Client: A loop tyrosine, met by three light-chain residues at once, marks this site on a Cyanovirin-N domain-containing protein from Claviceps. The target sequence is: MYALSLLALLLPLVAADTHNWCTCKSWTKGGDWGVNQQLSYFVCVVDYKGVAKFNPHNHLCERLDGFQFDGDTWEGHCKAAGMGYFPIKPDGTMDISGYPLRVDAALGSC

The starting binder is an antibody Fv, numbered sequentially along each chain: VH: QITLKESGPTLVKPTQTLTLTCTFSGFSFDDVVVRVSWIRQPPGKALEWLALIYANGDTINNPSLKSRLTVTKDTSKNQVVLTMTNMDPVDTATYYCARSLIFLLFDYWGQGTLVTVSS VL: DIQMTQSPSSLSTSVGDRVTITCRASQGIRGGLAWYQQKPGKAPKLLIYEASTLQSGVASRFSGSGSGTDFTFTISSLQPEDVATYFCQQYPGFTATFGQGTKLEIK

Backbone model:
């Protein structure tokens, strides 16, 4: 345990900026910033199919084996999808029965 | 440099099926947040959006044409394919493929291909 | 479904003049409106999105304004190269819908 801690201190310059899970936050005029579960689900299923899976219990997009999130790339997906996205049905497909949802701003949080 | 190019037949007979291929470069479904759409413009008329495809292969079709349209992709070839059944002379138009980073906001367009439907 | 009504359908004016084109949406689209320029035989070119944001590389004489249902596109000083058809487009709706276009010519 302590030797591992010292070894970690000796390797700080090779910091991986990768993550095991991510979520989208959003803001709409007149409201506060907060986690947007629907947007996070959409990005996870549509943009990260095959490399990540959405966890409905904690509302996080979680990596599958062999993948790690890049935080900036994830945030780019949140921002792009935030201008037009759909609810995801239980079978993992988009619910296109209504107008697309949109937010006024979005961020990634990993 | 981002480019898109439409290819396929320029003359189709009524009732036949149209297949158009959009080949693009400078981006990939694997690398960027991108959607690809098909849009058409009848001569002298307004543009009409036909369909959109996402990176996961899911599609949204214009409800007015929904049963006639199929859109598929081949990510390794940087291609999107439109199939439109039961062509009619009113379907004569220039067909474009276009990229969007936002749902239906089209920042790059192909040159378009004129498809004439006549006997 | 959201319908776009664009006016005028054509406009003929002089180099240096101010040009104004309007679009009206059949229901609220907040700021989700784009303006395109289309020259004969060419694909549309995106000029403005989110009602008022200039696309990269677009001349500053082009501008847009409006929110909700009523939108305006302006060329502050018409140049010879601006001869084209201009289209509005809404994108928050389920389908992208376009205005019929405004053909702009120089006297």
């Amino acid at each position: 345990m302590y030797a591992l801690s010292l070894l970690a201190l000796l390797l700080p310059l090779v910091a991986a900026d990768t993550h095991n899970w991510c979520t989208c936050k959003s803001w709409t005029k007149g409201g506060d910033w907060g986690v947007n579960q629907q947007l996070s689900y959409f990005v996870c299923v549509v943009d990260y199919k095959g490399v990540a899976k959405f966890n409905p219990h904690n509302h996080l997009c979680e990596r599958l084996d062999g993948f790690q999130f890049d935080g900036d790339t994830w945030e780019g997906h949140c921002k792009a999808a935030g201008m037009g996205y759909f609810p995801i049905k239980p079978d993992g497909t988009m619910d296109i029965s209504g107008y697309p949802l949109r937010v006024d701003a979005a961020l990634g949080s990993c | 440099q981002i480019t898109l190019k439409e290819s396929g037949p320029t003359l189709v007979k009524p009732t036949q099926t149209l297949t158009l291929t959009c080949t693009f470069s400078g981006f990939s479904f694997d690398d960027v947040v991108v959607r690809v759409s098909w849009i058409r413009q009848p001569p002298g008329k307004a543009l009409e959006w036909l369909a959109l495809i996402y990176a996961n292969g899911d599609t949204i079709n214009n409800p007015s044409l929904k049963s006639r349209l199929t859109v598929t992709k081949d990510t390794s070839k940087n291609q999107v394919v439109l199939t439109m059944t039961n062509m009619d002379p009113v379907d004569t138009a220039t067909y474009y493929c276009a990229r969007s980073l936002i749902f239906l906001l089209f920042d790059y367009w192909g040159q378009g291909t004129l498809v004439t439907v006549s006997s | 479904d959201i319908q776009m009504t664009q006016s005028p359908s054509s406009l003929s004016t002089s180099v240096g003049d101010r040009v104004t084109i309007t679009c009206r949406a059949s229901q609220g689209i907040r700021g989700g409106l784009a303006w395109y320029q289309q020259k004969p035989g060419k694909a549309p070119k995106l000029l403005i999105y989110e009602a008022s944001t200039l696309q990269s590389g677009v001349a500053s004489r082009f501008s847009g304004s409006g929110s909700g249902t009523d939108f305006t596109f302006t060329i502050s000083s018409l140049q010879p190269e601006d001869v084209a058809t201009y289209f509005c487009q809404q994108y928050p709706g389920f389908t992208a819908t376009f205005g019929q276009g405004t053909k702009l010519e120089i006297k």

Consultant: That tyrosine is target Tyr99. Elsewhere, the heavy chain covers a hydrophobic patch that includes target Phe42, Val46, Phe86 and Met94. The structures are all computed, so every effect on binding is a prediction rather than a measurement.

Client: The first round changes heavy-chain Val33 to Ile. What happens?

Consultant: It scores below the starting design, so Val stays. Val33 rests against target His77, whereas the Ile variant has no reliable placement on the target, leaving no contacts to explain the drop.

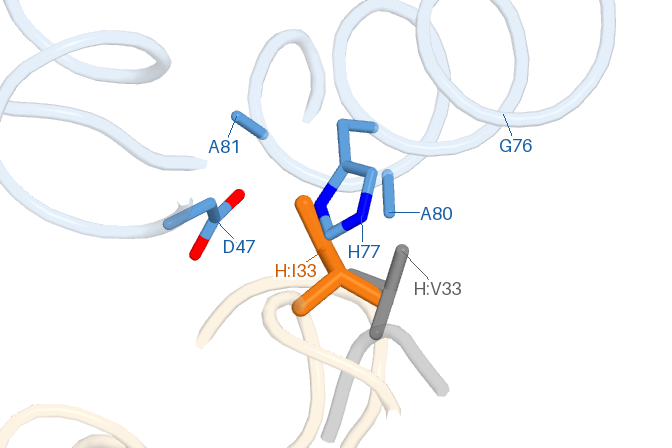
Heavy-chain Val33 to Ile is overlaid on the earlier pose, with the old side chain gray, the new one orange, and target residues including His77 and Ala80 blue. The close-ups each come from a single predicted structure, whose polar contacts are dashed; the text follows the consensus of the predictions, so the two can differ.

Client: What about light-chain Phe94 to Leu?

Consultant: That scores above the start and becomes the working design. Phe lies against target Ile96 and Tyr99, while Leu meets target Phe86 instead. The smaller, branched side chain may fit this hydrophobic edge more comfortably.

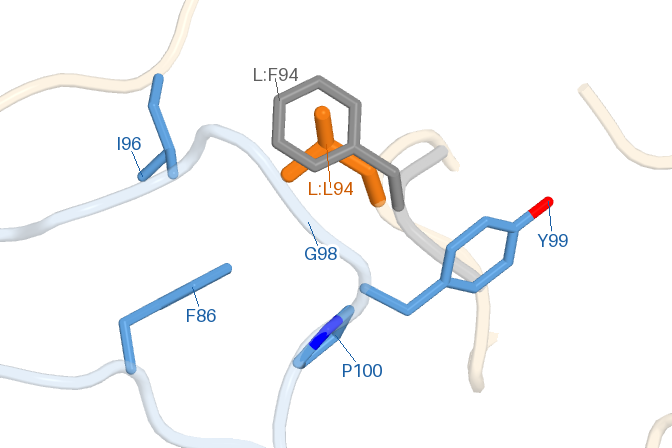
Light-chain Phe94 to Leu is shown with target Phe86, Ile96 and Tyr99.

Client: And heavy-chain Asn56 to Gln, in CDR-H2?

Consultant: Gln scores below the working design and is dropped. Asn56 touches target Val46 and Lys49 and makes a backbone hydrogen bond to the latter. Gln only grazes both, which suggests that its extra methylene spoils a close fit.

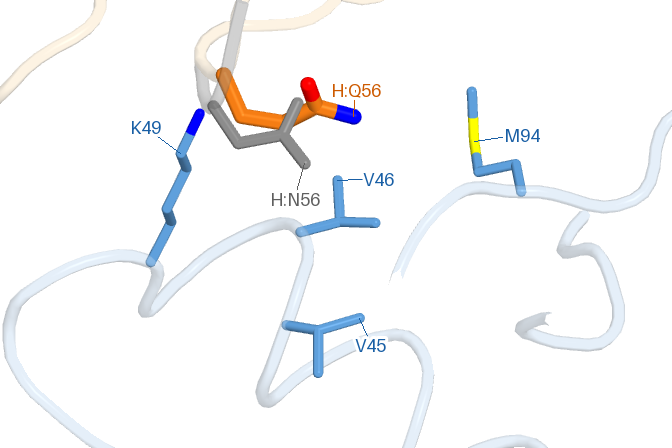
Heavy-chain Asn56 to Gln appears beside target Val46 and Lys49.

Client: How does heavy-chain Asp58 to Trp fare?

Consultant: It scores far below the working design. Asp58 just brushes target Met94, and with Trp no dependable binding arrangement emerges. The large ring may not be accommodated, though the contacts cannot confirm that. Asp remains.

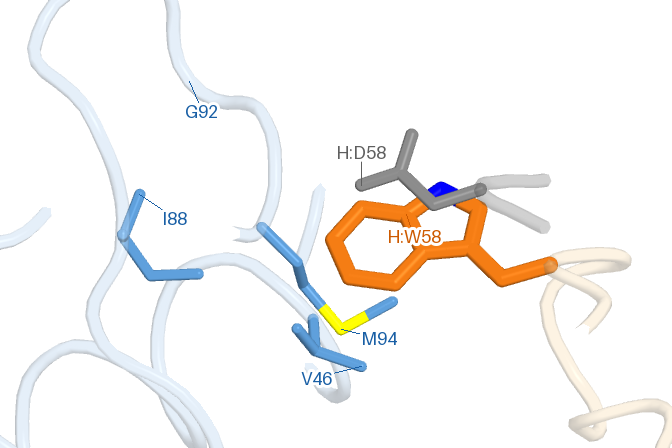
Heavy-chain Asp58 to Trp is drawn with target Val46, Ile88, Gly92 and Met94.

Client: In the same loop, what does heavy-chain Tyr54 to Asn do?

Consultant: The variant scores far below the working design, so Tyr is kept. Its ring sits against target Phe42, Val46 and Met94, while the Asn variant cannot be placed with confidence. A short polar amide is probably poor cover for three hydrophobic side chains.

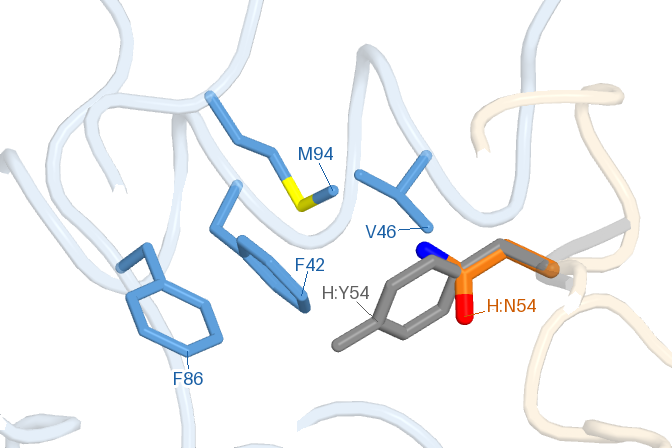
Heavy-chain Tyr54 to Asn is overlaid on the earlier pose near target Phe42, Val46 and Met94.

Client: Suppose light-chain Gly93 goes to Phe?

Consultant: That scores below the working design, and Gly stays. Gly93 skims target Tyr99 and Pro100. Phe makes fuller contact with Tyr99, but light-chain Ile2 loses that tyrosine and light-chain Leu94 loses target Phe86. The added ring seems to displace its neighbors.

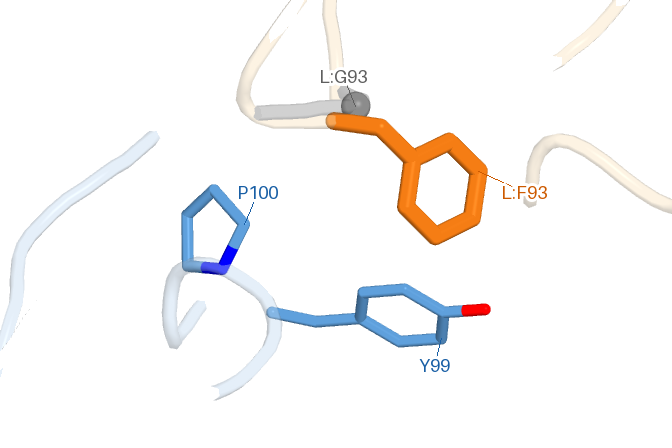
Light-chain Gly93 to Phe is shown beside target Tyr99 and Pro100.

Client: What comes of heavy-chain Arg35 to Lys?

Consultant: This mutation scores far above the working design and is carried forward. Arg35 forms a salt bridge with target Asp47, whereas Lys has no lasting target contact. Heavy-chain Val32 now meets Asp47, but heavy-chain Val33 loses a contact with target Ala80, and heavy-chain Asn56 loses target Val46 and its hydrogen bond to target Lys49. The loops may settle better without the bulkier Arg, but the contacts alone do not explain so large a gain.

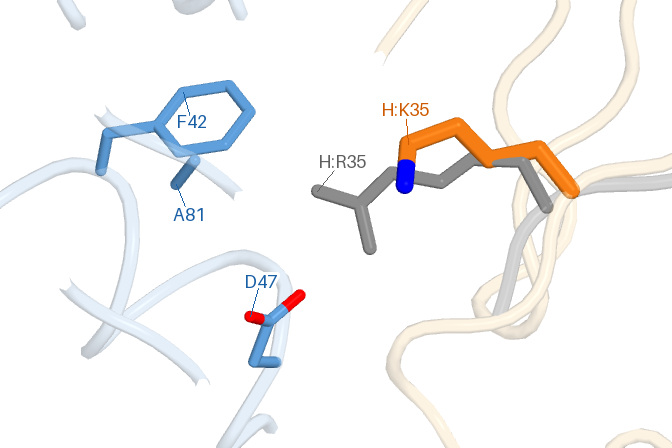
Heavy-chain Arg35 to Lys appears with target Phe42, Asp47 and Ala81.

Client: And heavy-chain Ile60 to Pro?

Consultant: Pro scores far below the new working design and is discarded. Ile60 spans target Phe86 and Ile96, while Pro reaches only Ile96. Light-chain Arg30 also stops lying against target Arg102. Lost hydrophobic contact is a plausible cause, as is proline's constraint on the backbone.

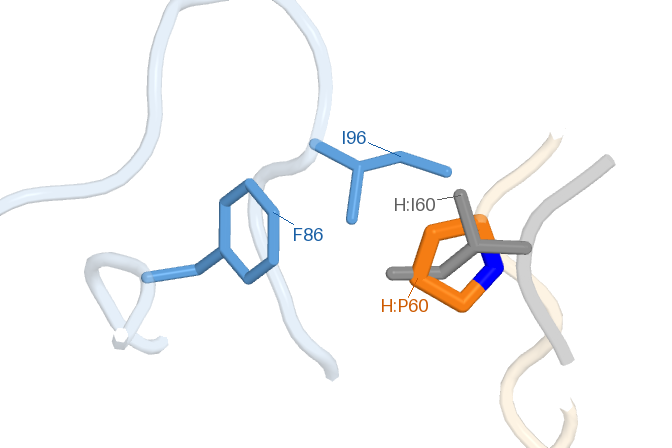
Heavy-chain Ile60 to Pro is drawn with target Phe86 and Ile96.

Client: What if light-chain Leu94 changes to Arg?

Consultant: The two score about level, so Leu stays. In the current working design, Leu94 leans on target Tyr99. Arg keeps that contact, adds target Gly98 and hydrogen bonds to the backbone of target Ser97. The cost of taking a charged group partly out of water may cancel those additions.

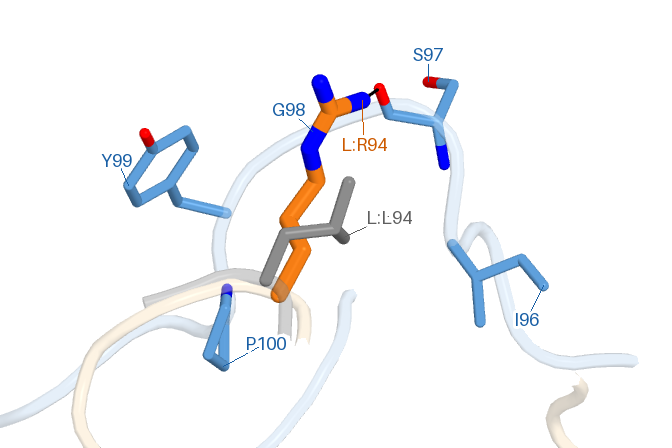
Light-chain Leu94 to Arg is shown along target Ser97, Gly98 and Tyr99.

Client: How about heavy-chain Ile60 to Leu?

Consultant: It scores far below the working design, and Ile is retained. Leu still touches target Phe86 and Ile96 and even adds Met94, so the contacts do not account for the loss. Taken with Pro, this suggests that the particular shape of Ile, branched close to the backbone, matters.

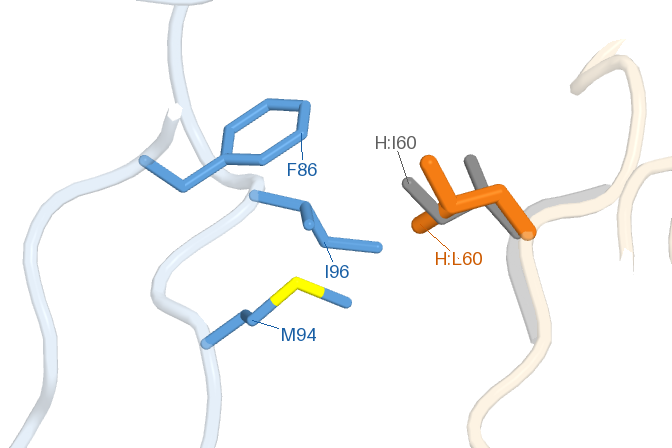
Heavy-chain Ile60 to Leu appears with target Phe86, Met94 and Ile96.

Client: Over in CDR-L1, what does light-chain Arg30 to Tyr give?

Consultant: A design that scores far below the working one. Arg30 makes a salt bridge with target Asp104. It also lies against target Arg102 and hydrogen bonds to its backbone, despite their like charges. Tyr holds no steady contact, and losing that network probably explains the fall. Arg stays.

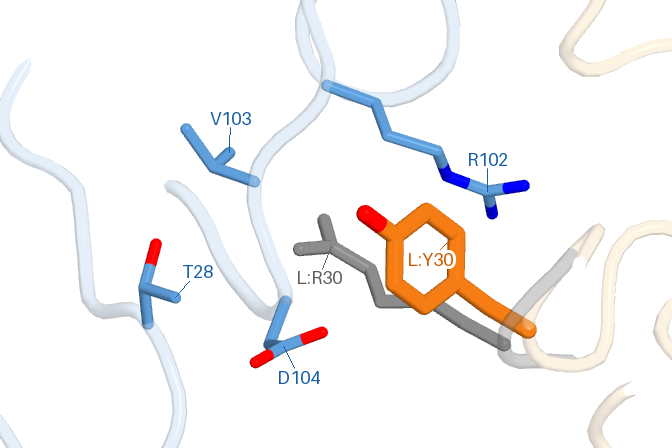
Light-chain Arg30 to Tyr is drawn near target Arg102 and Asp104.

Client: And light-chain Arg30 to Trp?

Consultant: Trp also scores far below the working design and is set aside. It keeps contact with target Arg102 but supplies neither the hydrogen bond nor the salt bridge to target Asp104. Aromatic packing apparently cannot replace those polar interactions.

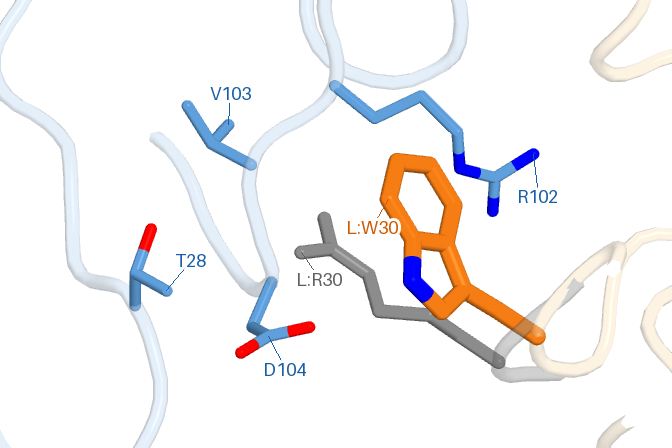
Light-chain Arg30 to Trp is shown with target Thr28, Arg102, Val103 and Asp104.

Client: This round applies heavy-chain Val33 to Ile to the current working design. Where does it land?

Consultant: This time it scores above the working design and is adopted. Val touches only target His77, while the extra carbon lets Ile reach target Ala80 too. Heavy-chain Lys35 and light-chain Leu94 are both new since the first round. Nearby Lys35 is the likelier reason for the reversal, but no variant separates their effects on this mutation.

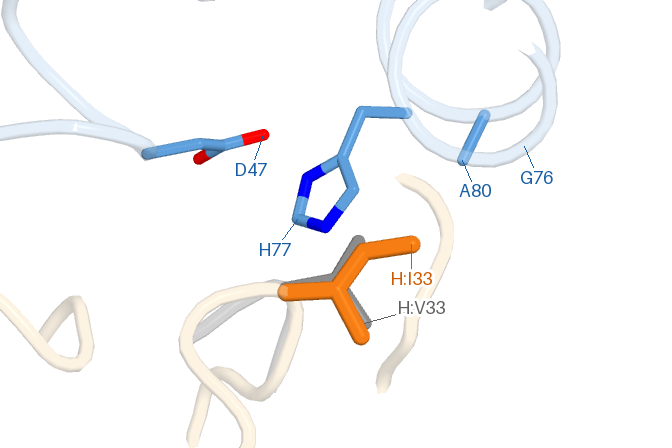
Heavy-chain Val33 to Ile appears with target Asp47, Gly76, His77 and Ala80.

Client: What about heavy-chain Asp31 to Ser?

Consultant: Ser scores below the working design, so Asp remains. Neither makes a persistent target contact, and light-chain Arg30 actually gains a hydrogen bond to the backbone of target Arg102. The contacts leave this result unexplained.

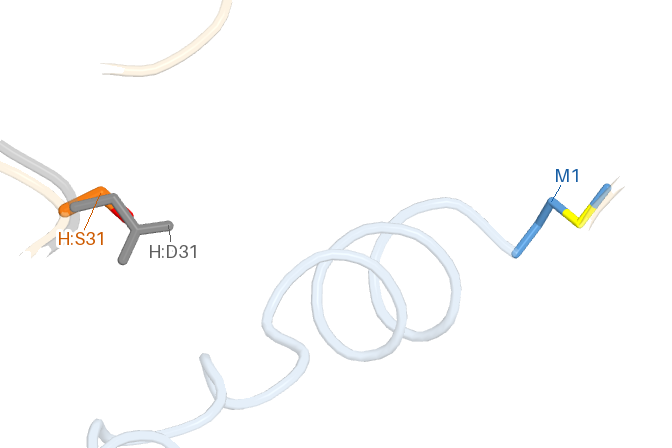
Heavy-chain Asp31 to Ser is drawn with target Met1.

Client: How does light-chain Gly93 to Tyr do?

Consultant: It scores far below the working design and is not kept. Where Gly only grazes target Tyr99 and Pro100, the new ring presses on Tyr99, and light-chain Ile2 and Gln27 both lose their packing against it. As with Phe, one added contact appears to cost others.

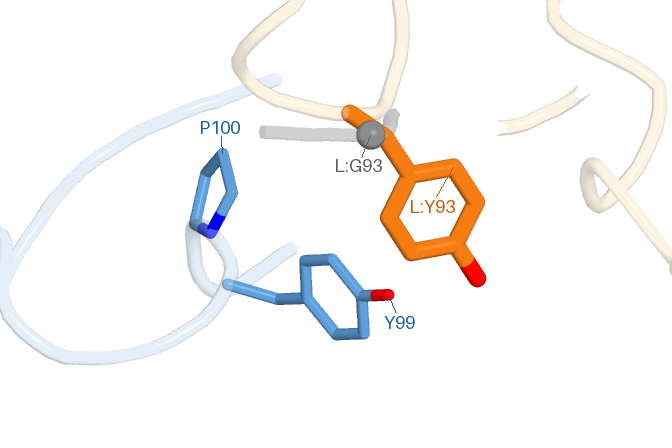
Light-chain Gly93 to Tyr is shown beside target Tyr99 and Pro100.

Client: And heavy-chain Tyr54 to Leu?

Consultant: Leu scores far below the working design, so Tyr stays. The ring's contacts with target Phe42, Val46 and Met94 give way to an uncertain placement. Since Leu is hydrophobic too, that property alone seems insufficient.

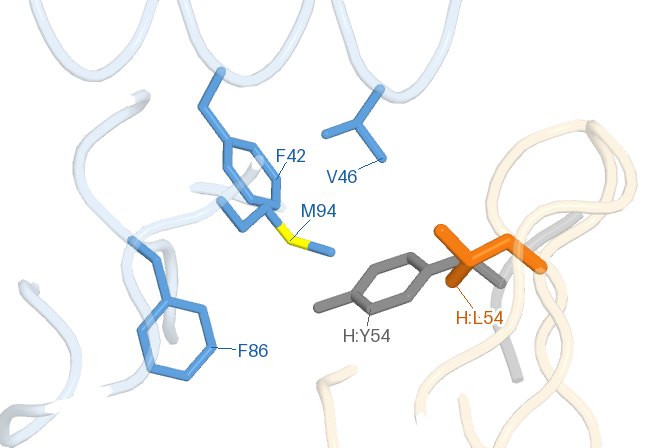
Heavy-chain Tyr54 to Leu appears among target Phe42, Val46, Phe86 and Met94.

Client: What happens with heavy-chain Tyr54 to Met?

Consultant: This too scores far below the working design and is dropped. Met is longer and more flexible than Leu, yet gives no trustworthy arrangement over the three target residues Tyr covers. Together, Asn, Leu and Met suggest that the patch needs a broad, flat ring, though a role for the Tyr hydroxyl is not excluded.

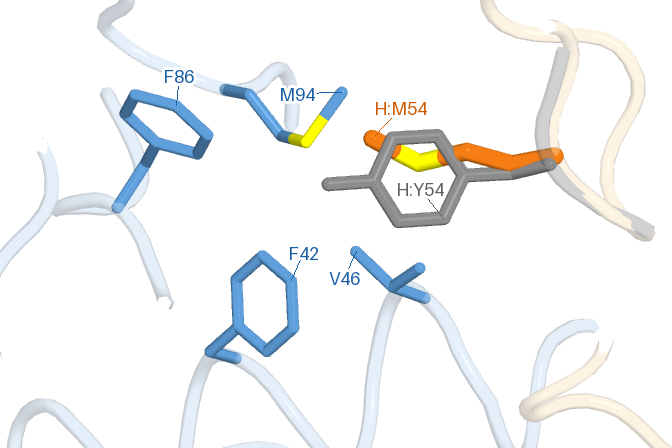
Heavy-chain Tyr54 to Met is overlaid on the earlier pose near target Phe42, Val46 and Met94.

Client: Which design is best overall?

Consultant: The one carrying light-chain Phe94 to Leu, heavy-chain Arg35 to Lys and heavy-chain Val33 to Ile. It scores far above the start, with a confidently predicted interface. Its sequence is: VH: QITLKESGPTLVKPTQTLTLTCTFSGFSFDDVIVKVSWIRQPPGKALEWLALIYANGDTINNPSLKSRLTVTKDTSKNQVVLTMTNMDPVDTATYYCARSLIFLLFDYWGQGTLVTVSS VL: DIQMTQSPSSLSTSVGDRVTITCRASQGIRGGLAWYQQKPGKAPKLLIYEASTLQSGVASRFSGSGSGTDFTFTISSLQPEDVATYFCQQYPGLTATFGQGTKLEIK

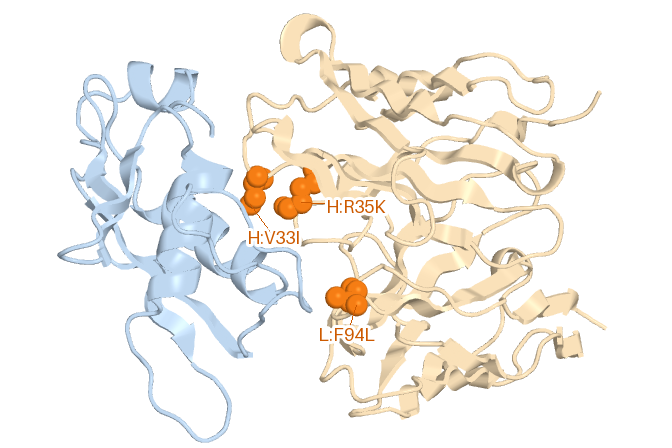
The whole final complex is shown with the target pale blue, the binder pale orange and the side chains that differ from the start as orange spheres.

Client: So what does this target want from a binder?

Consultant: The predictions favor a closely shaped hydrophobic center, with the ring of heavy-chain Tyr54 over target Phe42, Val46 and Met94, and branched heavy-chain Ile60 against target Phe86, Met94 and Ile96. Heavy-chain Ile102 and Phe103 extend that cover toward target Met83 and Pro100, though no round tests them.

At the edges, they favor a positive light-chain Arg30 facing target Asp104, and a tiny light-chain Gly93 that leaves target Tyr99 to light-chain Ile2 and Gln27. Light-chain position 94 is more tolerant, with Leu preferred to Phe and Arg about equal to Leu. On the heavy chain, they prefer Lys to Arg at position 35 and, with the other two retained mutations present, Ile33 against target His77 and Ala80. Heavy-chain Asp31, Asn56 and Asp58 each outscore the one replacement tried.

They disfavor bulky aromatics at light-chain positions 30 and 93 or heavy-chain position 58, removing the ring at heavy-chain position 54, and Pro or even Leu at heavy-chain position 60. Extra contacts alone do not promise better predicted binding here, and a mutation's value can change with the residues around it.